Mutating a nanobody against a barstar domain protein

The starting design was a 123-residue nanobody that sat against a mostly helical face of its target, a barstar (barnase inhibitor) domain-containing protein from Pseudomonadota. All structures and effects on binding here were computed, not measured.

Target sequence: MNRFSVDGKALGDWAKFHDYFAGEFGFPGYYGRNMDAWNDCMSDYCYEHGIVSLRIDDAGALKERNPEIFAALVECSAFINWRATKEGGDPLIVLSYWA

Starting nanobody: EVQLLESGGGEVQPGGSLRLSCAASGFTVSEKVMSWYRQAPGKQREWVSTIMTFGLTFDAESVKGRFTISRDNAKNTLYLQMSSLRAEDTAVYYCATGDISATVLIGLDVDYWGQGTLVTVKP

In silico complex, binder last:
């Protein structure tokens, strides 16, 4: 299991969000900086490196500052897990937060 | 009280098009993850397409490029635009609303199902 943590305030605008994930998870240089690309790249990372555990500190601040980013992170992570498990595989991303 | 009412099903020739509608009441469609599922006779219900609260969509591989999920927030209605229909698309189509559960998520839970609308693609 690959463990990560990030301050929710560091994800508070789309530029910071995409910079964090592209840098931390080594997304390719052609990364499209949208949630379609995020889903593909995060899925690829998890299939290559194993389950990702991501703790979001101060998730309430993120939710207040940019509810769209918070929703996208939660919903896209859930979708990745759902797609992986409906084919008999394991969940790929574990989010931890309280908000 | 939450209700989902599908319409727009019917018979169509191969290669034809249909638009399914799902009128929602009791909640705002833009505030929920919304999906279409279908169930062919004798088969398990299968996922077709999903639209996220922030507008991103995902399609099952079998319908990608042919079906488009969308919503009209003013009418509180979910749509499925189907084109290039094939015999294997014959099914009862269901509108569904899901919820995103807490810290560890495995899949999208469906809270409510519509009654379904039948789509028949003629041989």
């Amino acid at each position: 299991m690959n463990r990560f943590s990030v301050d929710g305030k560091a994800l508070g605008d789309w530029a910071k969000f995409h910079d964090y994930f592209a840098g931390e998870f080594g997304f390719p240089g052609y990364y499209g900086r949208n949630m379609d690309a995020w889903n593909d790249c995060m899925s690829d990372y998890c299939y290559e490196h194993g389950i990702v555990s991501l703790r979001i500190d101060d998730a309430g601040a993120l939710k207040e500052r940019n509810p769209e980013i918070f929703a996208a992170l939660v919903e896209c992570s859930a979708f990745i897990n759902w797609r992986a498990t409906k084919e008999g595989g394991d969940p790929l991303i574990v989010l931890s937060y309280w908000a | 009280e939450v209700q989902l009412l599908e319409s727009g099903g019917g018979e169509v020739q191969p290669g034809g098009s249909l638009r399914l509608s799902c009128a929602a009441s009791g909640f705002t469609v833009s505030e929920k993850v919304m999906s279409w599922y279908r169930q062919a006779p004798g088969k398990q219900r299968e996922w077709v397409s999903t639209i996220m609260t922030f507008g991103l969509t995902f399609d099952a591989e079998s319908v990608k490029g042919r079906f488009t999920i969308s919503r009209d927030n003013a009418k509180n209605t979910l749509y499925l635009q189907m084109s290039s229909l094939r015999a294997e698309d014959t099914a009862v189509y269901y509108c569904a609303t899901g919820d995103i559960s807490a810290t560890v998520l495995i899949g999208l839970d469906v809270d409510y199902w519509g009654q379904g609308t039948l789509v028949t693609v003629k041989p």

Numbering is sequential along each chain, with no antibody scheme. Most of the contact came from the binder's CDR2. Its Thr53 hydrogen-bonded to target Glu75 through both backbone and side chain, and its Phe54 lay among target Met35, Ala71, Ala72, Glu75 and Cys76. Binder Leu56 rested on target Met35 and Asp36, while binder Met52, Phe58 and framework Trp47 gathered around target Phe79. In CDR3, Ile100 met target Glu75 and Ala78, Leu105 made a backbone hydrogen bond to target Asn81, and Ile106 touched target Thr85.

Every mutation was in the binder, and each step was compared with the parent, meaning the best design up to that point.

Step 1 was T53K, which was predicted to underperform the parent. Threonine had been hydrogen-bonded to target Glu75, and with lysine the binder could not be placed reliably. A positive charge beside a glutamate sounds attractive, but the long lysine probably could not reproduce the close geometry of the hydroxyl. Thr53 stayed.

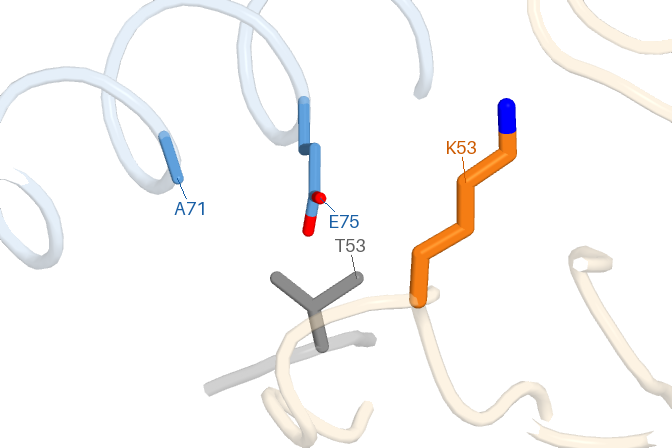
T53K beside target Ala71 and Glu75, with the old side chain in gray, the new one in orange and target residues in blue. In every panel, a dashed line is a polar contact in that particular model; only those that persist from model to model count as bonds in the text.

In terms of predicted binding, step 2, F54G/T103Y, was a setback from the parent. Glycine removed the ring that had lain between target Met35 and the helix carrying Glu75, whereas binder Thr103 had had no lasting contact. No dependable binding mode emerged. The missing ring was the likelier cause, though the pair did not separate the effects, and both were dropped.

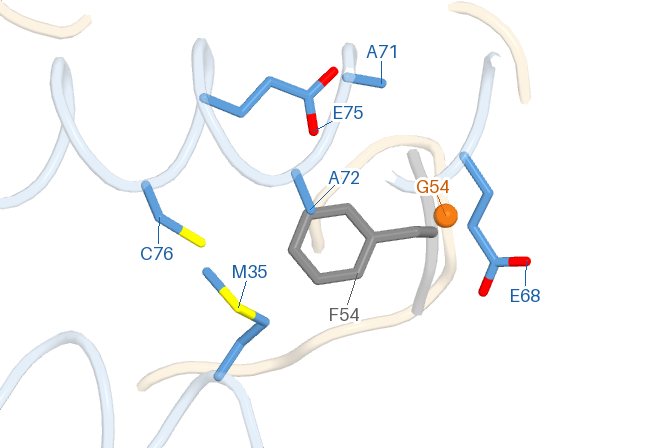
F54G with target Met35, Glu68, Ala71, Ala72, Glu75 and Cys76.

What F54V/F58Y did to predicted binding in step 3 was weaken it. Valine is hydrophobic but has much less reach than phenylalanine, and tyrosine added a hydroxyl to a ring that had rested on target Asn39 and Phe79. Either could have disturbed the fit, and the modelled complex was too uncertain to say which. The parent stood.

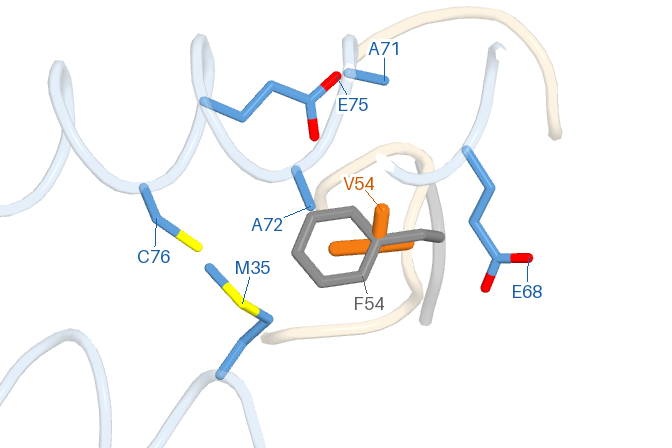
F54V with target Met35, Glu68, Ala71, Ala72, Glu75 and Cys76.

With V33I/A102G in step 4, the binder's modelled hold on the target tightened. In CDR1, Val33 had only grazed target Glu75, and isoleucine, one carbon larger, settled against it. In CDR3, glycine gave up Ala102's faint contact with target Tyr97. Binder Leu108 also gained target Trp82, while binder Leu105 and Ile106 lost their contacts with target Asn81 and Thr85. Better filling, a more flexible loop or both could have helped. This variant became the parent.

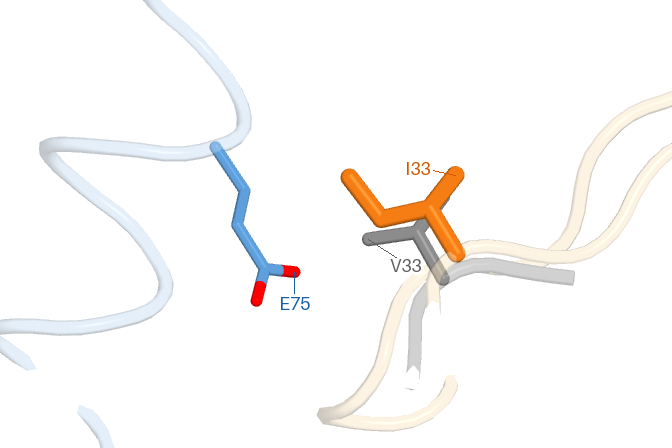
V33I beside target Glu75.

Under L56I/L108Y in step 5, predicted binding was essentially unaffected. Binder Ile56 kept target Met35 but no longer reached Asp36, and binder Tyr108 lay on target Trp82 as leucine had. Elsewhere, binder Ile106 picked up target Leu95 and binder Ile100 lost target Ala78. It looked like an even trade, and neither mutation was carried forward.

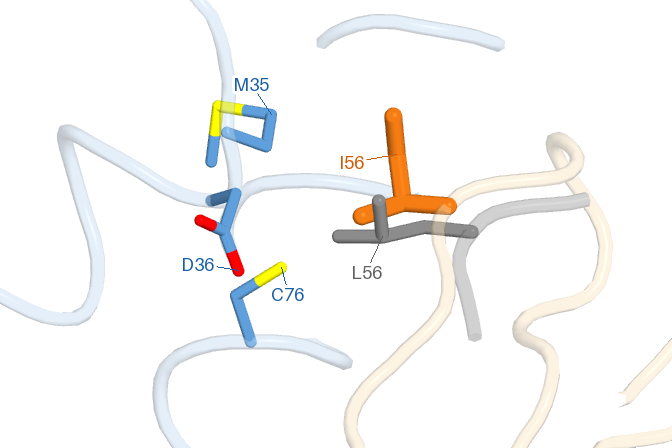
L56I with target Met35, Asp36 and Cys76.

Step 6, T53Y, underperformed the parent in the prediction. Tyrosine has a hydroxyl too, but at the far end of a bulky ring, presumably too far out to replace threonine's bond to target Glu75. There was no trustworthy placement to check this against, and threonine was retained.

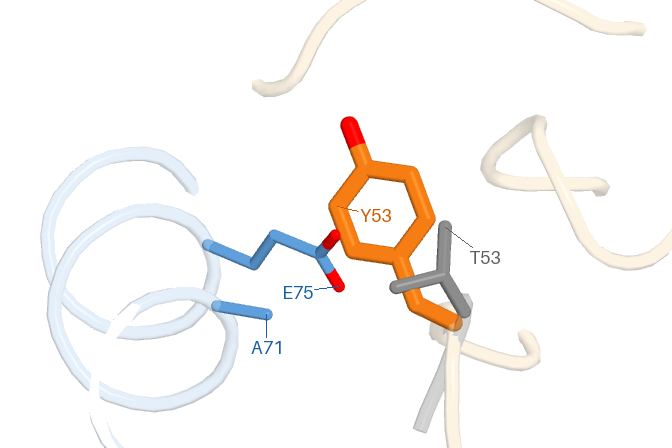
T53Y laid onto the parent's pose, with target Ala71 and Glu75.

For computed binding, F54Q/F58M in step 7 was a long way backward from the parent. Both aromatic rings went at once: a polar amide replaced the one near target Ala71 and Ala72, and a flexible chain replaced the one on target Asn39 and Phe79. The binder's position became uncertain. Lost hydrophobic packing was plausible, but neither mutation could be blamed alone, and both were discarded.

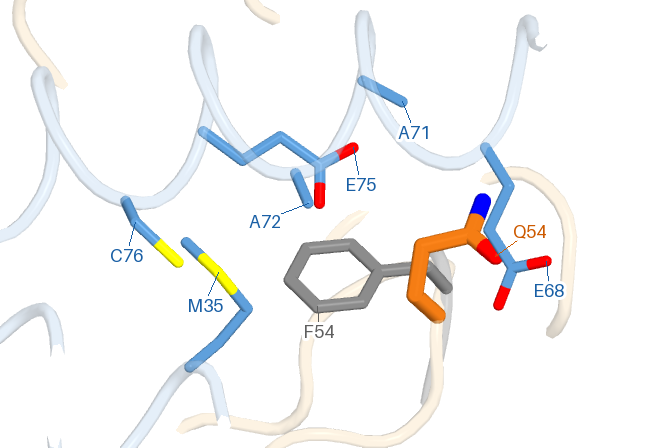
F54Q with target Met35, Glu68, Ala71, Ala72, Glu75 and Cys76.

What G107R did in step 8 was strengthen predicted binding. Glycine had brushed target Ala78 and Trp82, and arginine merely brushed Ala78, with no salt bridge. Binder Ile106 gained target Leu95, while binder Phe54 and Leu56 lost target Cys76 and Asp36, respectively. These contacts did not explain the gain, although replacing a glycine may have steadied CDR3. Arg107 was kept.

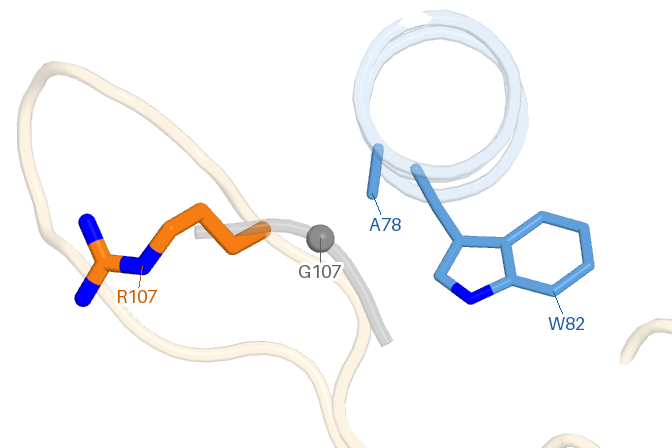
G107R with target Ala78 and Trp82.

With F54E in step 9, the expected hold on the target loosened sharply. In this parent the ring had lain against target Ala71, Ala72 and Glu75, and the variant had no convincing bound arrangement. Glutamate would have put a negative charge against two methyl groups and beside another acid, probably adding repulsion to the loss of packing. Phe54 stayed.

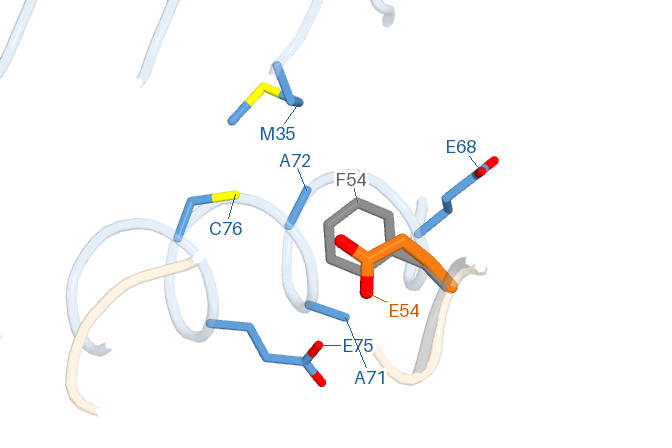
F54E laid onto the parent's pose, with target Met35, Glu68, Ala71, Ala72, Glu75 and Cys76.

Under G98I in step 10, modelled binding was better. Neither residue at this position near the start of CDR3 made consistent contact with the target, but binder Leu108 now reached target Phe79. That suggested an indirect effect, perhaps the branched side chain bracing the loop. Ile98 went into the parent.

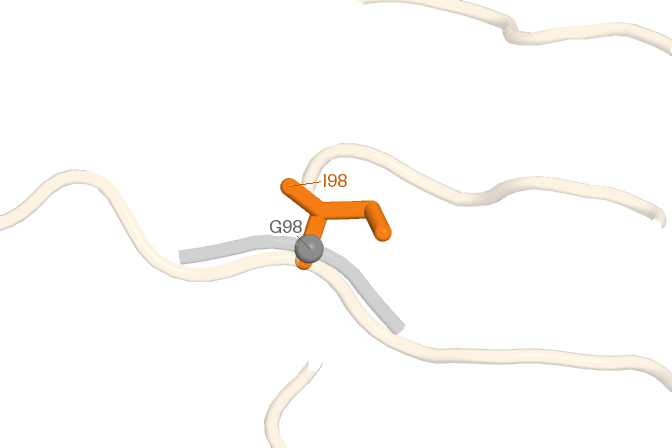
G98I, with no target residue close enough to be drawn.

Step 11 was I33K/M52K, predicted to fall far short of the parent. Binder Ile33 had leaned on target Glu75 and binder Met52 on target Phe79, and with two lysines no reliable complex was found. Despite the nearby acid, this area seemed to need nonpolar packing, since burying a charge means stripping away its water. Neither mutation was tested alone or kept.

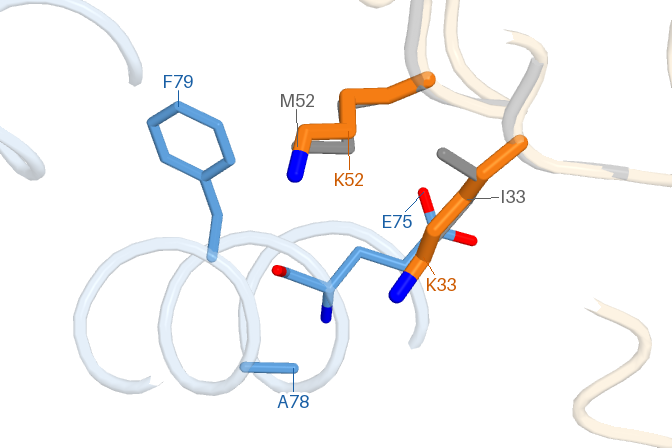
I33K/M52K laid onto the parent's pose, with target Glu75, Ala78 and Phe79.

In terms of predicted binding, T53I in step 12 was a large loss against the parent. Isoleucine, branched like threonine, preserved both the packing and the backbone hydrogen bond with target Glu75, but it had no hydroxyl for the side-chain bond. Binder Ile106 also came away from target Ser77. Together with the lysine and tyrosine results, this pointed to a precisely placed hydroxyl as the important feature, and Thr53 remained.

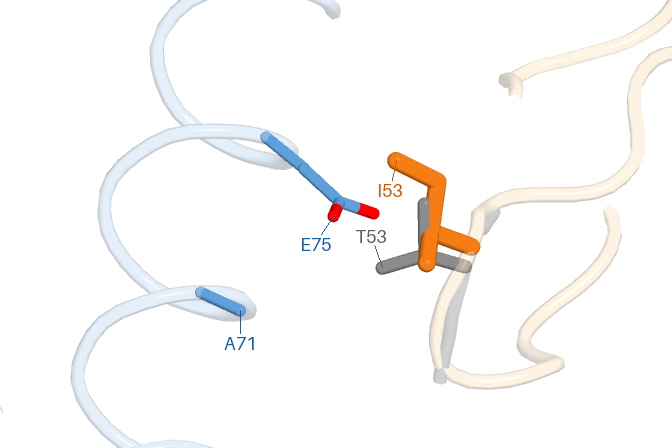
T53I with target Ala71 and Glu75.

The effect of L108K in step 13 was to weaken computed binding greatly. Leucine had by now nestled against target Ala78, Phe79 and Trp82, and lysine held on to none of them. Binder Ile106 also lost target Val74 and Ser77, along with its backbone hydrogen bond to target Asn81. A charge on this greasy patch apparently unseated the neighbouring stretch of loop, so leucine stayed.

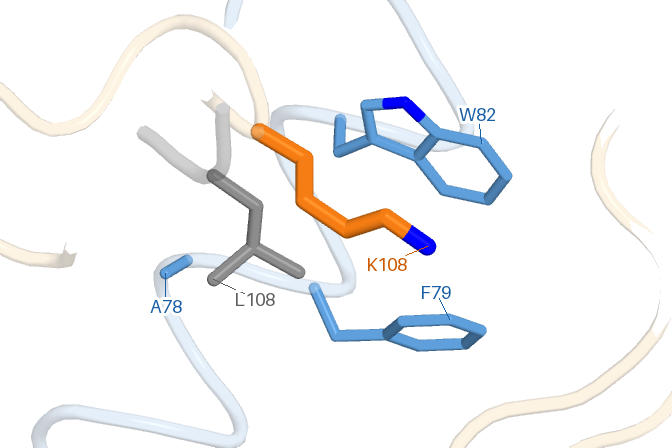
L108K with target Ala78, Phe79 and Trp82.

With D99R/L105W in step 14, the predicted grip tightened. Binder Leu105 had covered target Pro91 and Val94, and the broader tryptophan extended that coverage to target Ile51 and Ile93. Binder position 99 had no stable contact as either aspartate or arginine. The added hydrophobic contact was the visible explanation, though the charge reversal could also have contributed. Both were carried forward.

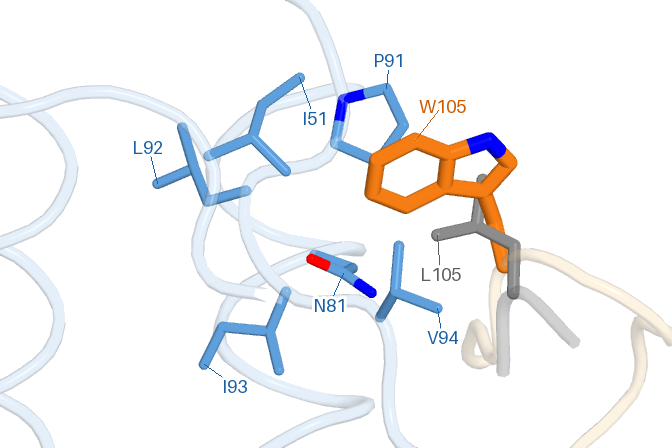
L105W with target Ile51, Asn81, Pro91, Leu92, Ile93 and Val94.

Under F58W/L108T in step 15, predicted binding was much worse. Binder Trp58 kept target Asn39 and Phe79 and added Asp36, while binder Phe54 traded target Met35 for Glu68. The smaller, more polar Thr108 retained only target Ala78, losing Phe79 and Trp82. That echoed L108K, although the bulkier tryptophan may also have displaced CDR2. The parent was unchanged.

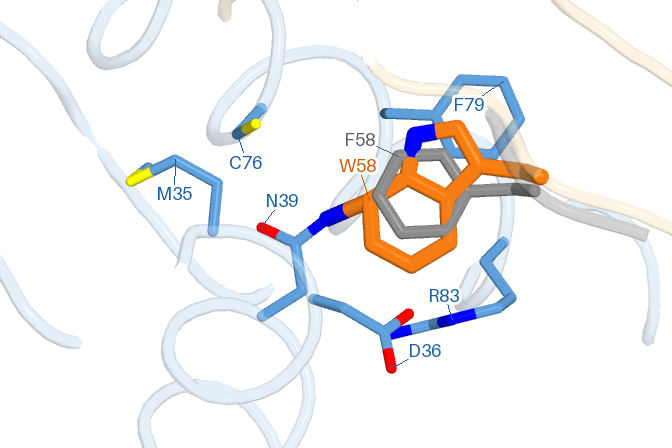
F58W with target Met35, Asp36, Asn39, Cys76, Phe79 and Arg83.

Step 16, M52D, was computed to underperform the parent by a wide margin. Methionine had spanned target Glu75 and Phe79, and the aspartate variant could not be positioned with any certainty. A short acid would be expected to cover the aromatic ring poorly and to repel the glutamate. Met52 was retained.

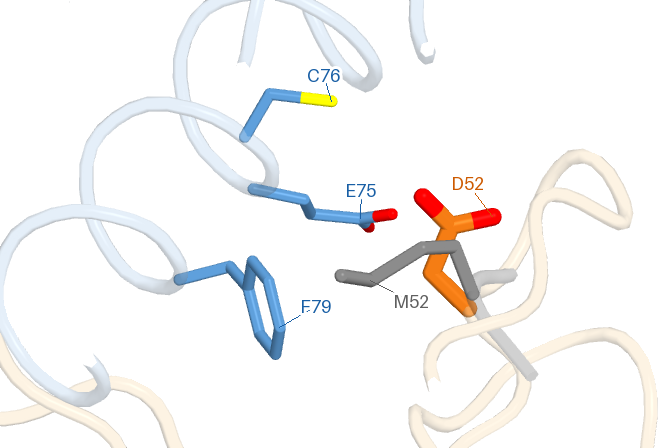
M52D with target Glu75, Cys76 and Phe79.

In terms of modelled binding, F58L/D59Y in step 17 was an improvement over the parent. Binder Leu58 stayed on target Phe79 but let go of Asn39, and binder position 59 had no persistent contact before or after. The contacts left the gain unexplained, though they suggested that position 58 could do without an aromatic ring. Both mutations were kept.

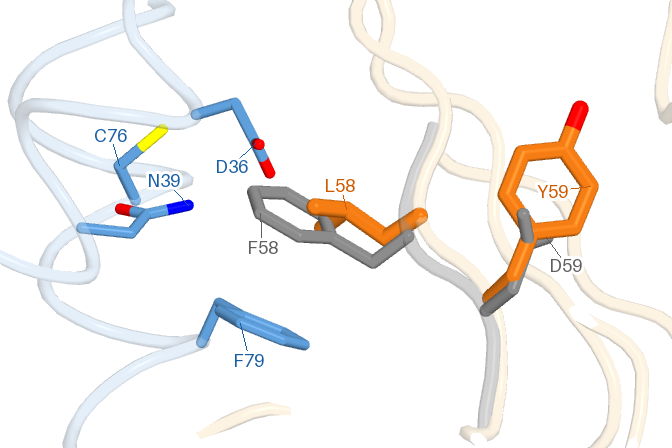
F58L/D59Y with target Asp36, Asn39, Cys76 and Phe79.

That variant was the best overall. It carried V33I/F58L/D59Y/G98I/D99R/A102G/L105W/G107R, had a confidently modelled interface, and was predicted to bind far better than the starting design.

Final nanobody: EVQLLESGGGEVQPGGSLRLSCAASGFTVSEKIMSWYRQAPGKQREWVSTIMTFGLTLYAESVKGRFTISRDNAKNTLYLQMSSLRAEDTAVYYCATIRISGTVWIRLDVDYWGQGTLVTVKP

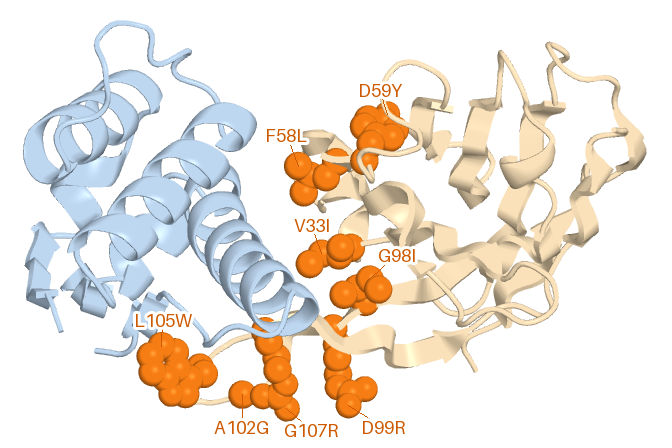
The whole final complex, with the target in pale blue, the binder in pale orange and side chains that differ from the start as orange spheres.

What the predictions favored against this target was a precise polar contact surrounded by hydrophobic packing. Target Glu75 was best served by the small hydroxyl side chain of binder Thr53, with binder Ile33, Met52, Phe54 and Ile100 around it. Position 54 favored its large nonpolar ring, which bridged target Met35 and the helix from Ala71 to Cys76. The target's Phe79 and Trp82 patch favored hydrophobic cover, supplied by binder Trp47, Met52, Leu58 and Leu108, and tyrosine at 108 was tolerated in one pairing.

Along CDR3, the preferred design spread a broad aromatic, Trp105, over target Ile51 and Pro91 to Val94. Binder Ile106 lay against target Val74, Ser77, Ala78 and Leu95 and made a backbone hydrogen bond to target Asn81. Binder Ile98 and Arg107 were each favored over glycine despite little or no direct contact, so positions that may shape the loop deserved attention too.

The predictions argued against charges at binder positions 52, 54 and 108, and against lysine, tyrosine or isoleucine at 53. They also disfavored every combination that put a smaller or polar residue at 54, threonine at 108 or lysine at 33. In particular, an acid on the target was not reason enough to put a lysine beside it.